Side-chain swaps in a minibinder against a phosphotyrosine protein phosphatase I domain

The target is a phosphotyrosine protein phosphatase I domain-containing protein from an Acidimicrobiia bacterium.

Target sequence: MRVLYLCPHGAAKSVIATALTRDLAERRGVDVVANNAGTEPDATLNPIALNALHTRGLDYADPPRRVEGADIEAADLVVTLGCDVEDLPAVPSTLIDWSDVPDASADVEQLISILEQRIAELVVANTGLRAT

Starting 82-residue binder: GEEALEREMIRLAAENDPAAYKPVFAAFSRIYLAKNYPGLPPGSPTEIAEKLSKKQRREFVREMLKLQERVQREADALAAQQ

The two are predicted to dock like this:
Amino acid sequence: MRVLYLCPHGAAKSVIATALTRDLAERRGVDVVANNAGTEPDATLNPIALNALHTRGLDYADPPRRVEGADIEAADLVVTLGCDVEDLPAVPSTLIDWSDVPDASADVEQLISILEQRIAELVVANTGLRAT
Amino acid sequence: GEEALEREMIRLAAENDPAAYKPVFAAFSRIYLAKNYPGLPPGSPTEIAEKLSKKQRREFVREMLKLQERVQREADALAAQQ
């Protein structure tokens, strides 16, 4: 299963979601591939997001990048974190709207708590992995 | 046709099978693009949409998102009947 996380800047929310999803998939041994991009990407990753991931033993080094139509076409699920969906270069076949999560700069700990819960539920729903 | 593909999308959405849904949505999108933006070379929906003007592409995206909202409403209704 392929999940694409999109936010406007591609530098914080989608980065955190990608790192958390990859960590869960690795720890649980499930076939989930996560990537992220921005609709209006920043030049550099958000230091608040990187520090919060580092504190959790997670690293992320890829610079922010602009979403391309091929990214959306390849994804089974596209999860939006506050970007303008009408400006996307392709139409997601399945779209999940998480635009209600807080910005990393406002409350990174709450953002991570919400994302961890939602990512766990998303993985269970789409891999047959039973919640314990 | 479009009607048969939409019925299949509704069934697959009700089954929560995004991997099976994706190629059916692509087939619908290709037919929609050919009907509403004729004269473009064939290809994937993404390849065809790249040849649209910015205004036409936003219109296409908007209309496909409206379709997906309708499909999801009907899928939810179908699931509730069972």
């Amino acid at each position: 299963m392929r999940v694409l996380y999109l936010c406007p800047h591609g530098a914080a929310k989608s980065v955190i979601a990608t790192a958390l999803t990859r960590d869960l998939a690795e720890r649980r041994g499930v076939d989930v591939v996560a990537n992220n991009a921005g609709t209006e990407p920043d030049a550099t990753l958000n230091p608040i997001a990187l520090n919060a991931l580092h504190t959790r033993g997670l690293d992320y080094a890829d610079p922010p990048r602009r979403v391309e139509g091929a990214d959306i076409e390849a994804a089974d699920l596209v999860v939006t974190l506050g970007c303008d969906v009408e400006d996307l270069p392709a139409v997601p076949s399945t779209l999940i709207d998480w635009s209600d999560v807080p910005d990393a700069s406002a409350d990174v700990e709450q953002l991570i708590s919400i994302l961890e819960q939602r990512i766990a539920e998303l993985v269970v729903a789409n891999t047959g992995l039973r919640a314990t | 046709g479009e009607e048969a593909l939409e019925r299949e999308m509704i069934r697959l959405a009700a089954e929560n099978d995004p991997a099976a849904y994706k190629p059916v949505f692509a087939a619908f999108s290709r037919i929609y693009l050919a009907k509403n933006y004729p004269g473009l070379p064939p290809g994937s929906p993404t390849e065809i949409a790249e040849k649209l003007s910015k205004k036409q592409r936003r219109e296409f995206v908007r209309e496909m998102l409206k379709l997906q909202e309708r499909v999801q409403r009907e899928a939810d209704a179908l699931a509730a009947q069972q």

All structures and binding outcomes here are computed, and none is measured.

1. Y21L+K22F+R58E is tried on the starting design, the first reference. Binder Tyr21 and Lys22 rest against target Ser93, Lys22 also bonds to target Asp76 and the Ala74 backbone, and binder Arg58 forms salt bridges with target Glu86 and Asp87. Introducing these swaps sharply lowers predicted affinity, leaving no reliable placement for the binder. Removing two positive charges and adding a negative one probably suits this acidic surface poorly, though no swap is isolated.

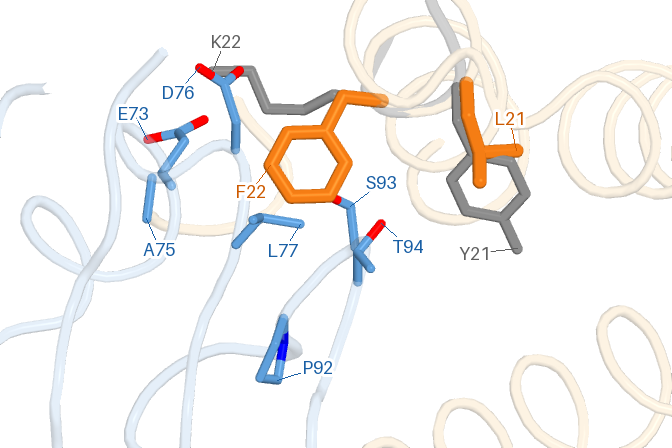
K22F and Y21L, laid onto the earlier pose near target Asp76 and Ser93, with old side chains gray, new ones orange and target residues blue. The close-ups each come from a single predicted structure, whose polar contacts are dashed; the text follows the consensus of the predictions, so the two can differ.

2. Q68D replaces a helix 4 glutamine that hydrogen-bonds to the backbone of target Pro92 and Ser93. With it, predicted affinity falls. Asp68 only grazes target Ser93 and Leu95, probably because it is shorter and has no amide hydrogens to offer backbone carbonyls.

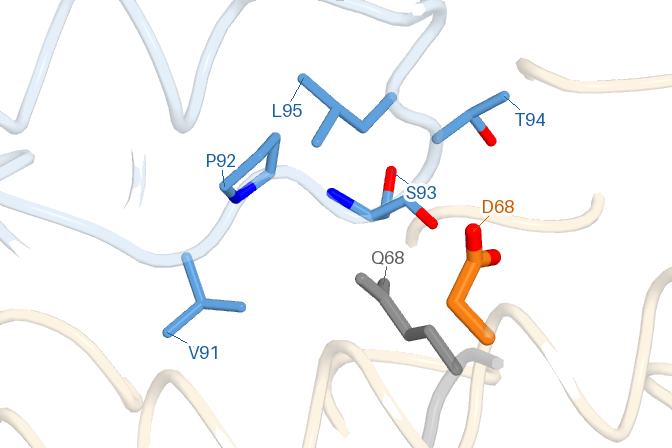
Q68D near target Pro92, Ser93 and Leu95.

3. K22R changes the helix 2 lysine that meets target Ala74, Asp76 and Ser93. The variant outperforms the reference in predicted binding and replaces it. Arg22 keeps the Asp76 salt bridge, lies against Ala74 and Ser93, and hydrogen-bonds to the target Glu73 backbone. Elsewhere, binder Arg57 gains a bond to the target Leu88 backbone, while binder Arg58 loses target Asp87. Arginine's longer reach may help in this setting.

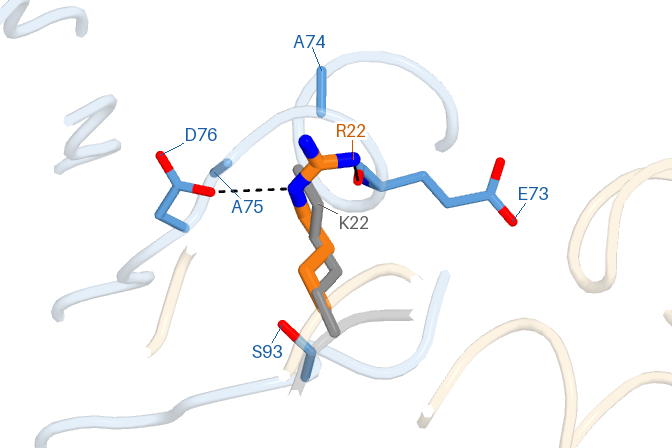
K22R near target Glu73, Ala74, Asp76 and Ser93.

4. M64F alters a helix 4 methionine in contact with target Val91. Carrying it, the binder is predicted to bind worse than the reference. Phe64 still meets Val91, and small gains and a loss elsewhere do not explain the result. A rigid ring may fit less well than a flexible chain.

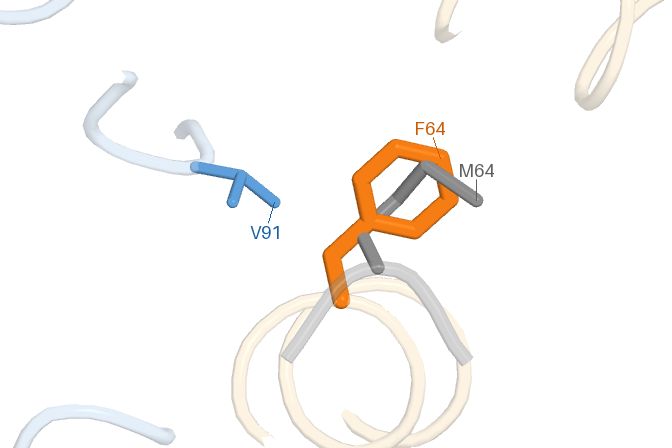
M64F beside target Val91.

5. P45D replaces a helix 3 proline at the fringe of target Glu73. The modelled complex binds less tightly than the reference. Asp45 puts a negative charge near Glu73, and binder Ser44 and Thr46 each lose a contact with that glutamate, which suggests repulsion.

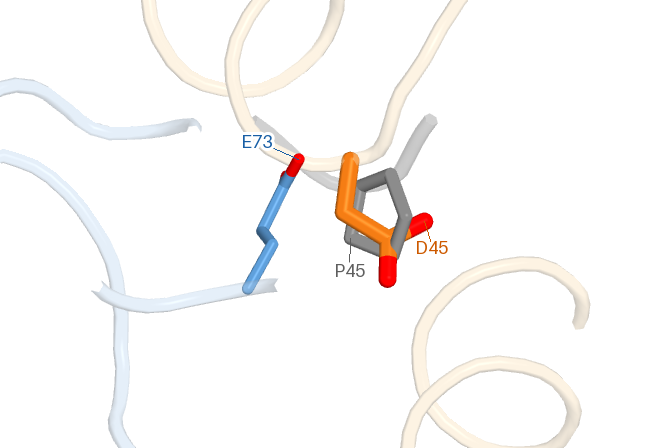
P45D beside target Glu73.

6. A19D+Y21F+T46D changes binder Ala19, which skims target Asp76; Tyr21, against target Ser93; and Thr46, which contacts target Gly69 and Ala90 and hydrogen-bonds to Glu73. Introducing the set greatly lowers predicted affinity, and no dependable bound structure emerges. Both new aspartates would face target carboxylates, a plausible cause, but the loss of the tyrosine hydroxyl cannot be judged separately.

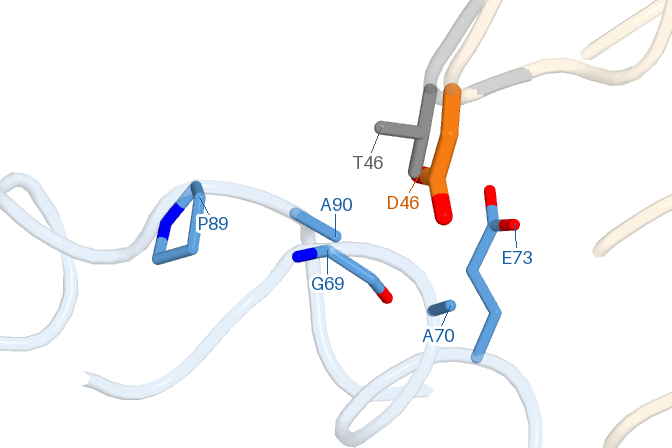
T46D, laid onto the earlier pose near target Gly69, Glu73 and Ala90.

7. R22A+F25Y+Q68Y alters binder Arg22, paired with target Asp76; Phe25, against target Val91 and Ser93; and Gln68, bonded to the target backbone at Pro92 and Ser93. With these swaps, predicted affinity falls steeply and the binder's position becomes uncertain. The lost salt bridge, a hydroxyl near Val91 and a bulky ring in place of the amide could each contribute.

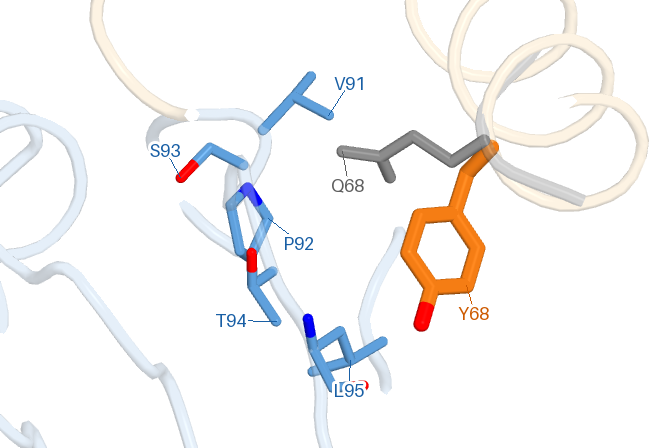
Q68Y, laid onto the earlier pose near target Pro92 and Ser93.

8. T46S removes a methyl group from the helix 3 threonine touching target Gly69, Glu73 and Ala90. The variant far outperforms the reference in predicted binding and is carried forward. Ser46 keeps both hydrogen bonds to Glu73 and the Ala90 contact, and adds nothing that explains so large a gain. Dropping threonine's branch may relieve crowding or suit the helix better.

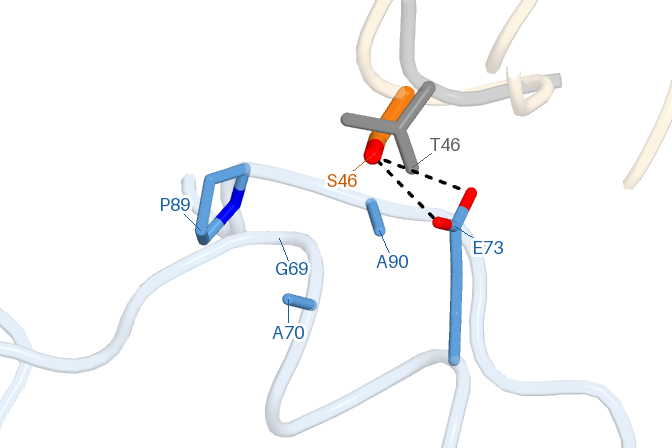
T46S near target Gly69, Glu73 and Ala90.

9. A19I+A49M+V61T changes binder Ala19, at the edge of target Asp76; Ala49, which has no lasting target contact; and Val61, against target Glu86 and Val91. Carrying all three, the binder is predicted to bind better and becomes the reference. Ile19 meets target Met1 and Asp76, Met49 covers target Pro89, Ala90 and Val91, and Thr61 adds target Val85. Binder Phe60 also reaches Val91, while Ser46 trades Ala90 for closer contact with Glu73 and Arg57 loses its bond to Leu88. Broader nonpolar contact is a likely reason, though no single swap can be credited.

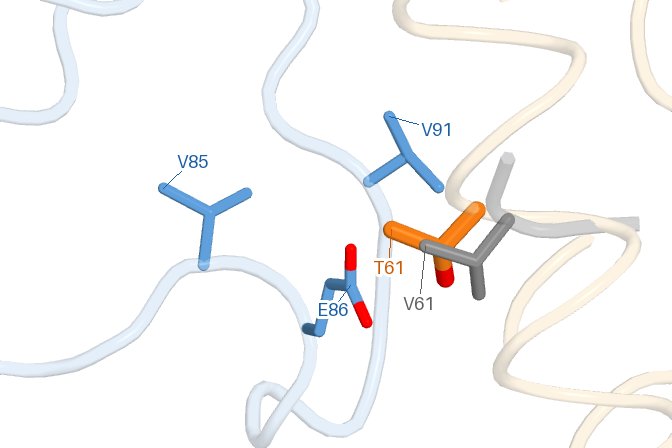
V61T near target Val85, Glu86 and Val91.

10. N16D changes a binder loop residue that just brushes target Ala125. The complex is predicted to bind about as tightly as the reference, which is retained. Asp16 only skirts target Arg130, so the position is probably too peripheral for the charge to matter.

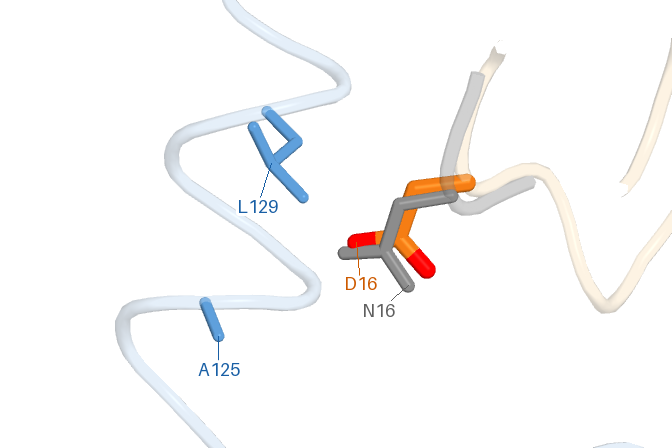
N16D near target Ala125 and Leu129.

11. R58K replaces the helix 4 arginine bridging to target Glu86 and Asp87. Introducing it leaves predicted affinity about the same, and the reference stays. Lys58 makes only marginal contact with either acid. These salt bridges thus appear dispensable, at least while the positive charge remains.

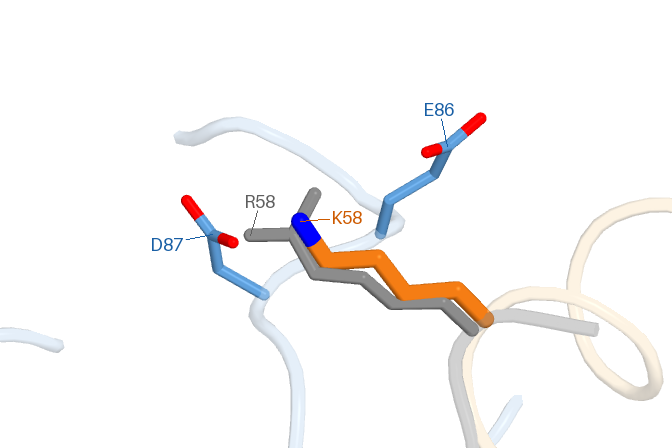
R58K near target Glu86 and Asp87.

12. S46Y enlarges the binder serine that touches target Gly69 and hydrogen-bonds to Glu73. With it, predicted affinity holds roughly steady, and the swap is not kept. Tyr46 retains the backbone bond to Glu73 and adds target Ala70, but its side chain makes no bond to Glu73, and binder Ser44 loses its own. Added surface may offset the lost bonds, and the site evidently has room for a large residue.

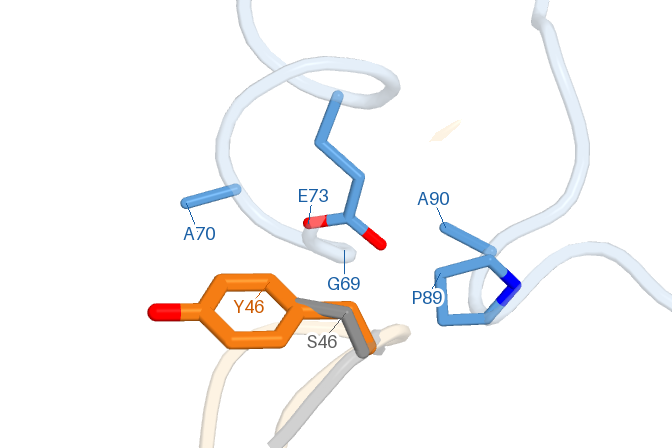
S46Y near target Gly69, Ala70 and Glu73.

13. R22K reverts the binder arginine that meets target Glu73, Ala74, Asp76 and Ser93. The variant roughly matches the reference in predicted binding, and Arg22 stays. Lys22 keeps the Asp76 salt bridge and bonds to the Ala74 backbone. Arginine's advantage in trial 3 therefore seems to depend on the surrounding design, with positive charge the common feature.

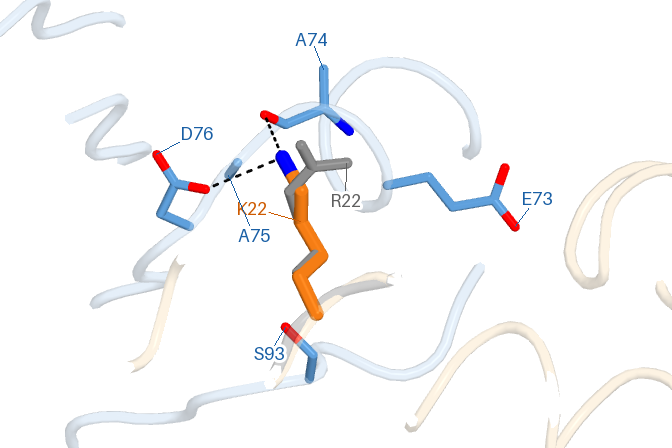
R22K near target Glu73, Ala74 and Asp76.

14. I19K+F25I+R58E alters binder Ile19, against target Met1 and Asp76; Phe25, against target Val91 and Ser93; and Arg58, paired with target Glu86 and Asp87. Carrying these swaps, the binder is expected to bind worse than the reference. Lys19 keeps both neighbours, but Ile25 loses Val91, Glu58 makes no stable contact, and binder Arg62 releases Glu86. Reduced cover of Val91 and repulsion from the acidic pair are both plausible, and the trial cannot separate them.

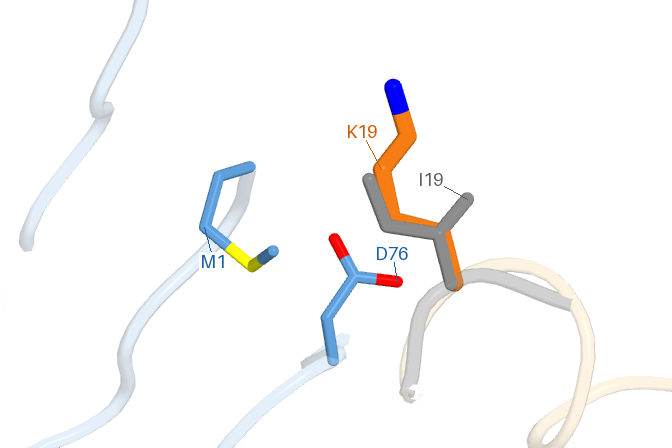
I19K near target Met1 and Asp76.

15. S46R+R62H+Q68N changes binder Ser46, bonded to target Glu73; Arg62, salt-bridged to target Glu86; and Gln68, bonded to the target backbone at Pro92 and Ser93. The modelled complex binds about as tightly as the reference, which stands. Arg46 forms a salt bridge with Glu73, His62 scarcely reaches Glu86, and Asn68 keeps only the Ser93 bond. Gains and losses may cancel, or each may be small. Unlike aspartate, asparagine can still donate a hydrogen bond at position 68.

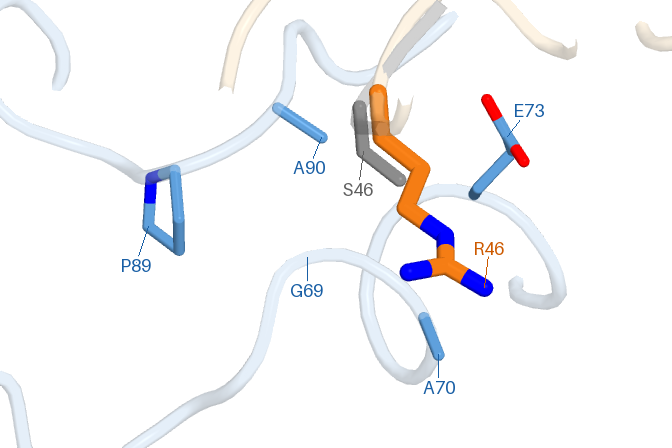
S46R near target Gly69, Ala70 and Glu73.

16. R62M replaces the helix 4 arginine that lies along target Glu86 and pairs with its charge. Introducing it keeps predicted affinity about level, and the reference is unchanged. Met62 still rests against Glu86, suggesting that the salt bridge adds little.

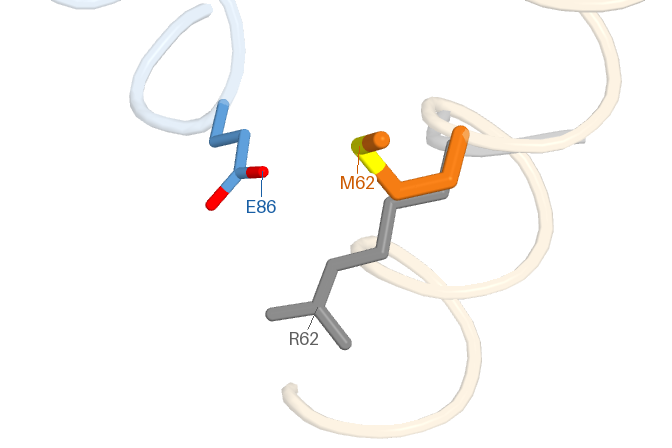
R62M beside target Glu86.

The best design comes from trial 9 and carries A19I+K22R+T46S+A49M+V61T. It is predicted to bind far better than the start, with a confidently modelled interface.

Final binder: GEEALEREMIRLAAENDPIAYRPVFAAFSRIYLAKNYPGLPPGSPSEIMEKLSKKQRREFTREMLKLQERVQREADALAAQQ

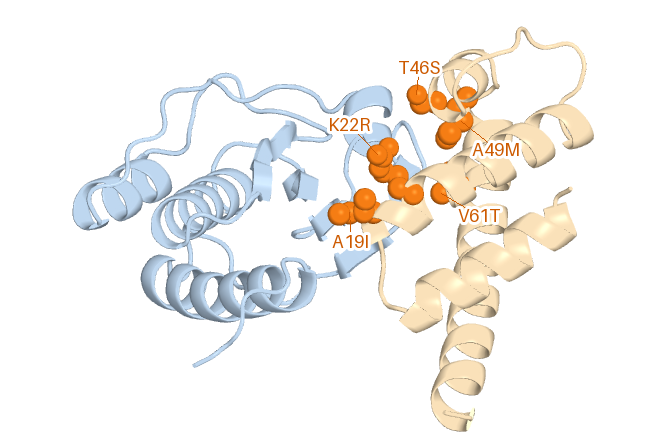
The whole final complex, with the target pale blue, the binder pale orange and side chains that differ from the start as orange spheres.

The predictions favor nonpolar cover of the target's Pro89–Val91 loop, with binder Phe25, Met49, Phe60, Thr61 and Met64 converging on Val91, and methionine preferred to phenylalanine at 64. Along the rest of the site, binder Pro18 and Ile19 cover target Leu77 and Met1, Tyr21 meets Ser93, and Leu65 meets Val85. The support for Ile19, Met49 and Thr61 comes only as a group.

Among polar positions, the predictions favor arginine or lysine at binder 22 to pair with target Asp76, and an amide at 68 for the target backbone around Ser93. Position 46, facing target Glu73, does much better with serine than threonine and also accepts tyrosine, or arginine within a combined swap. The salt bridges from binder 58 and 62 each appear optional. The main thing to avoid is negative charge at the interface: aspartate at binder 45 or 68 lowers predicted affinity alone, and acids at 19, 46 and 58 appear only in losing combinations, although peripheral position 16 tolerates one.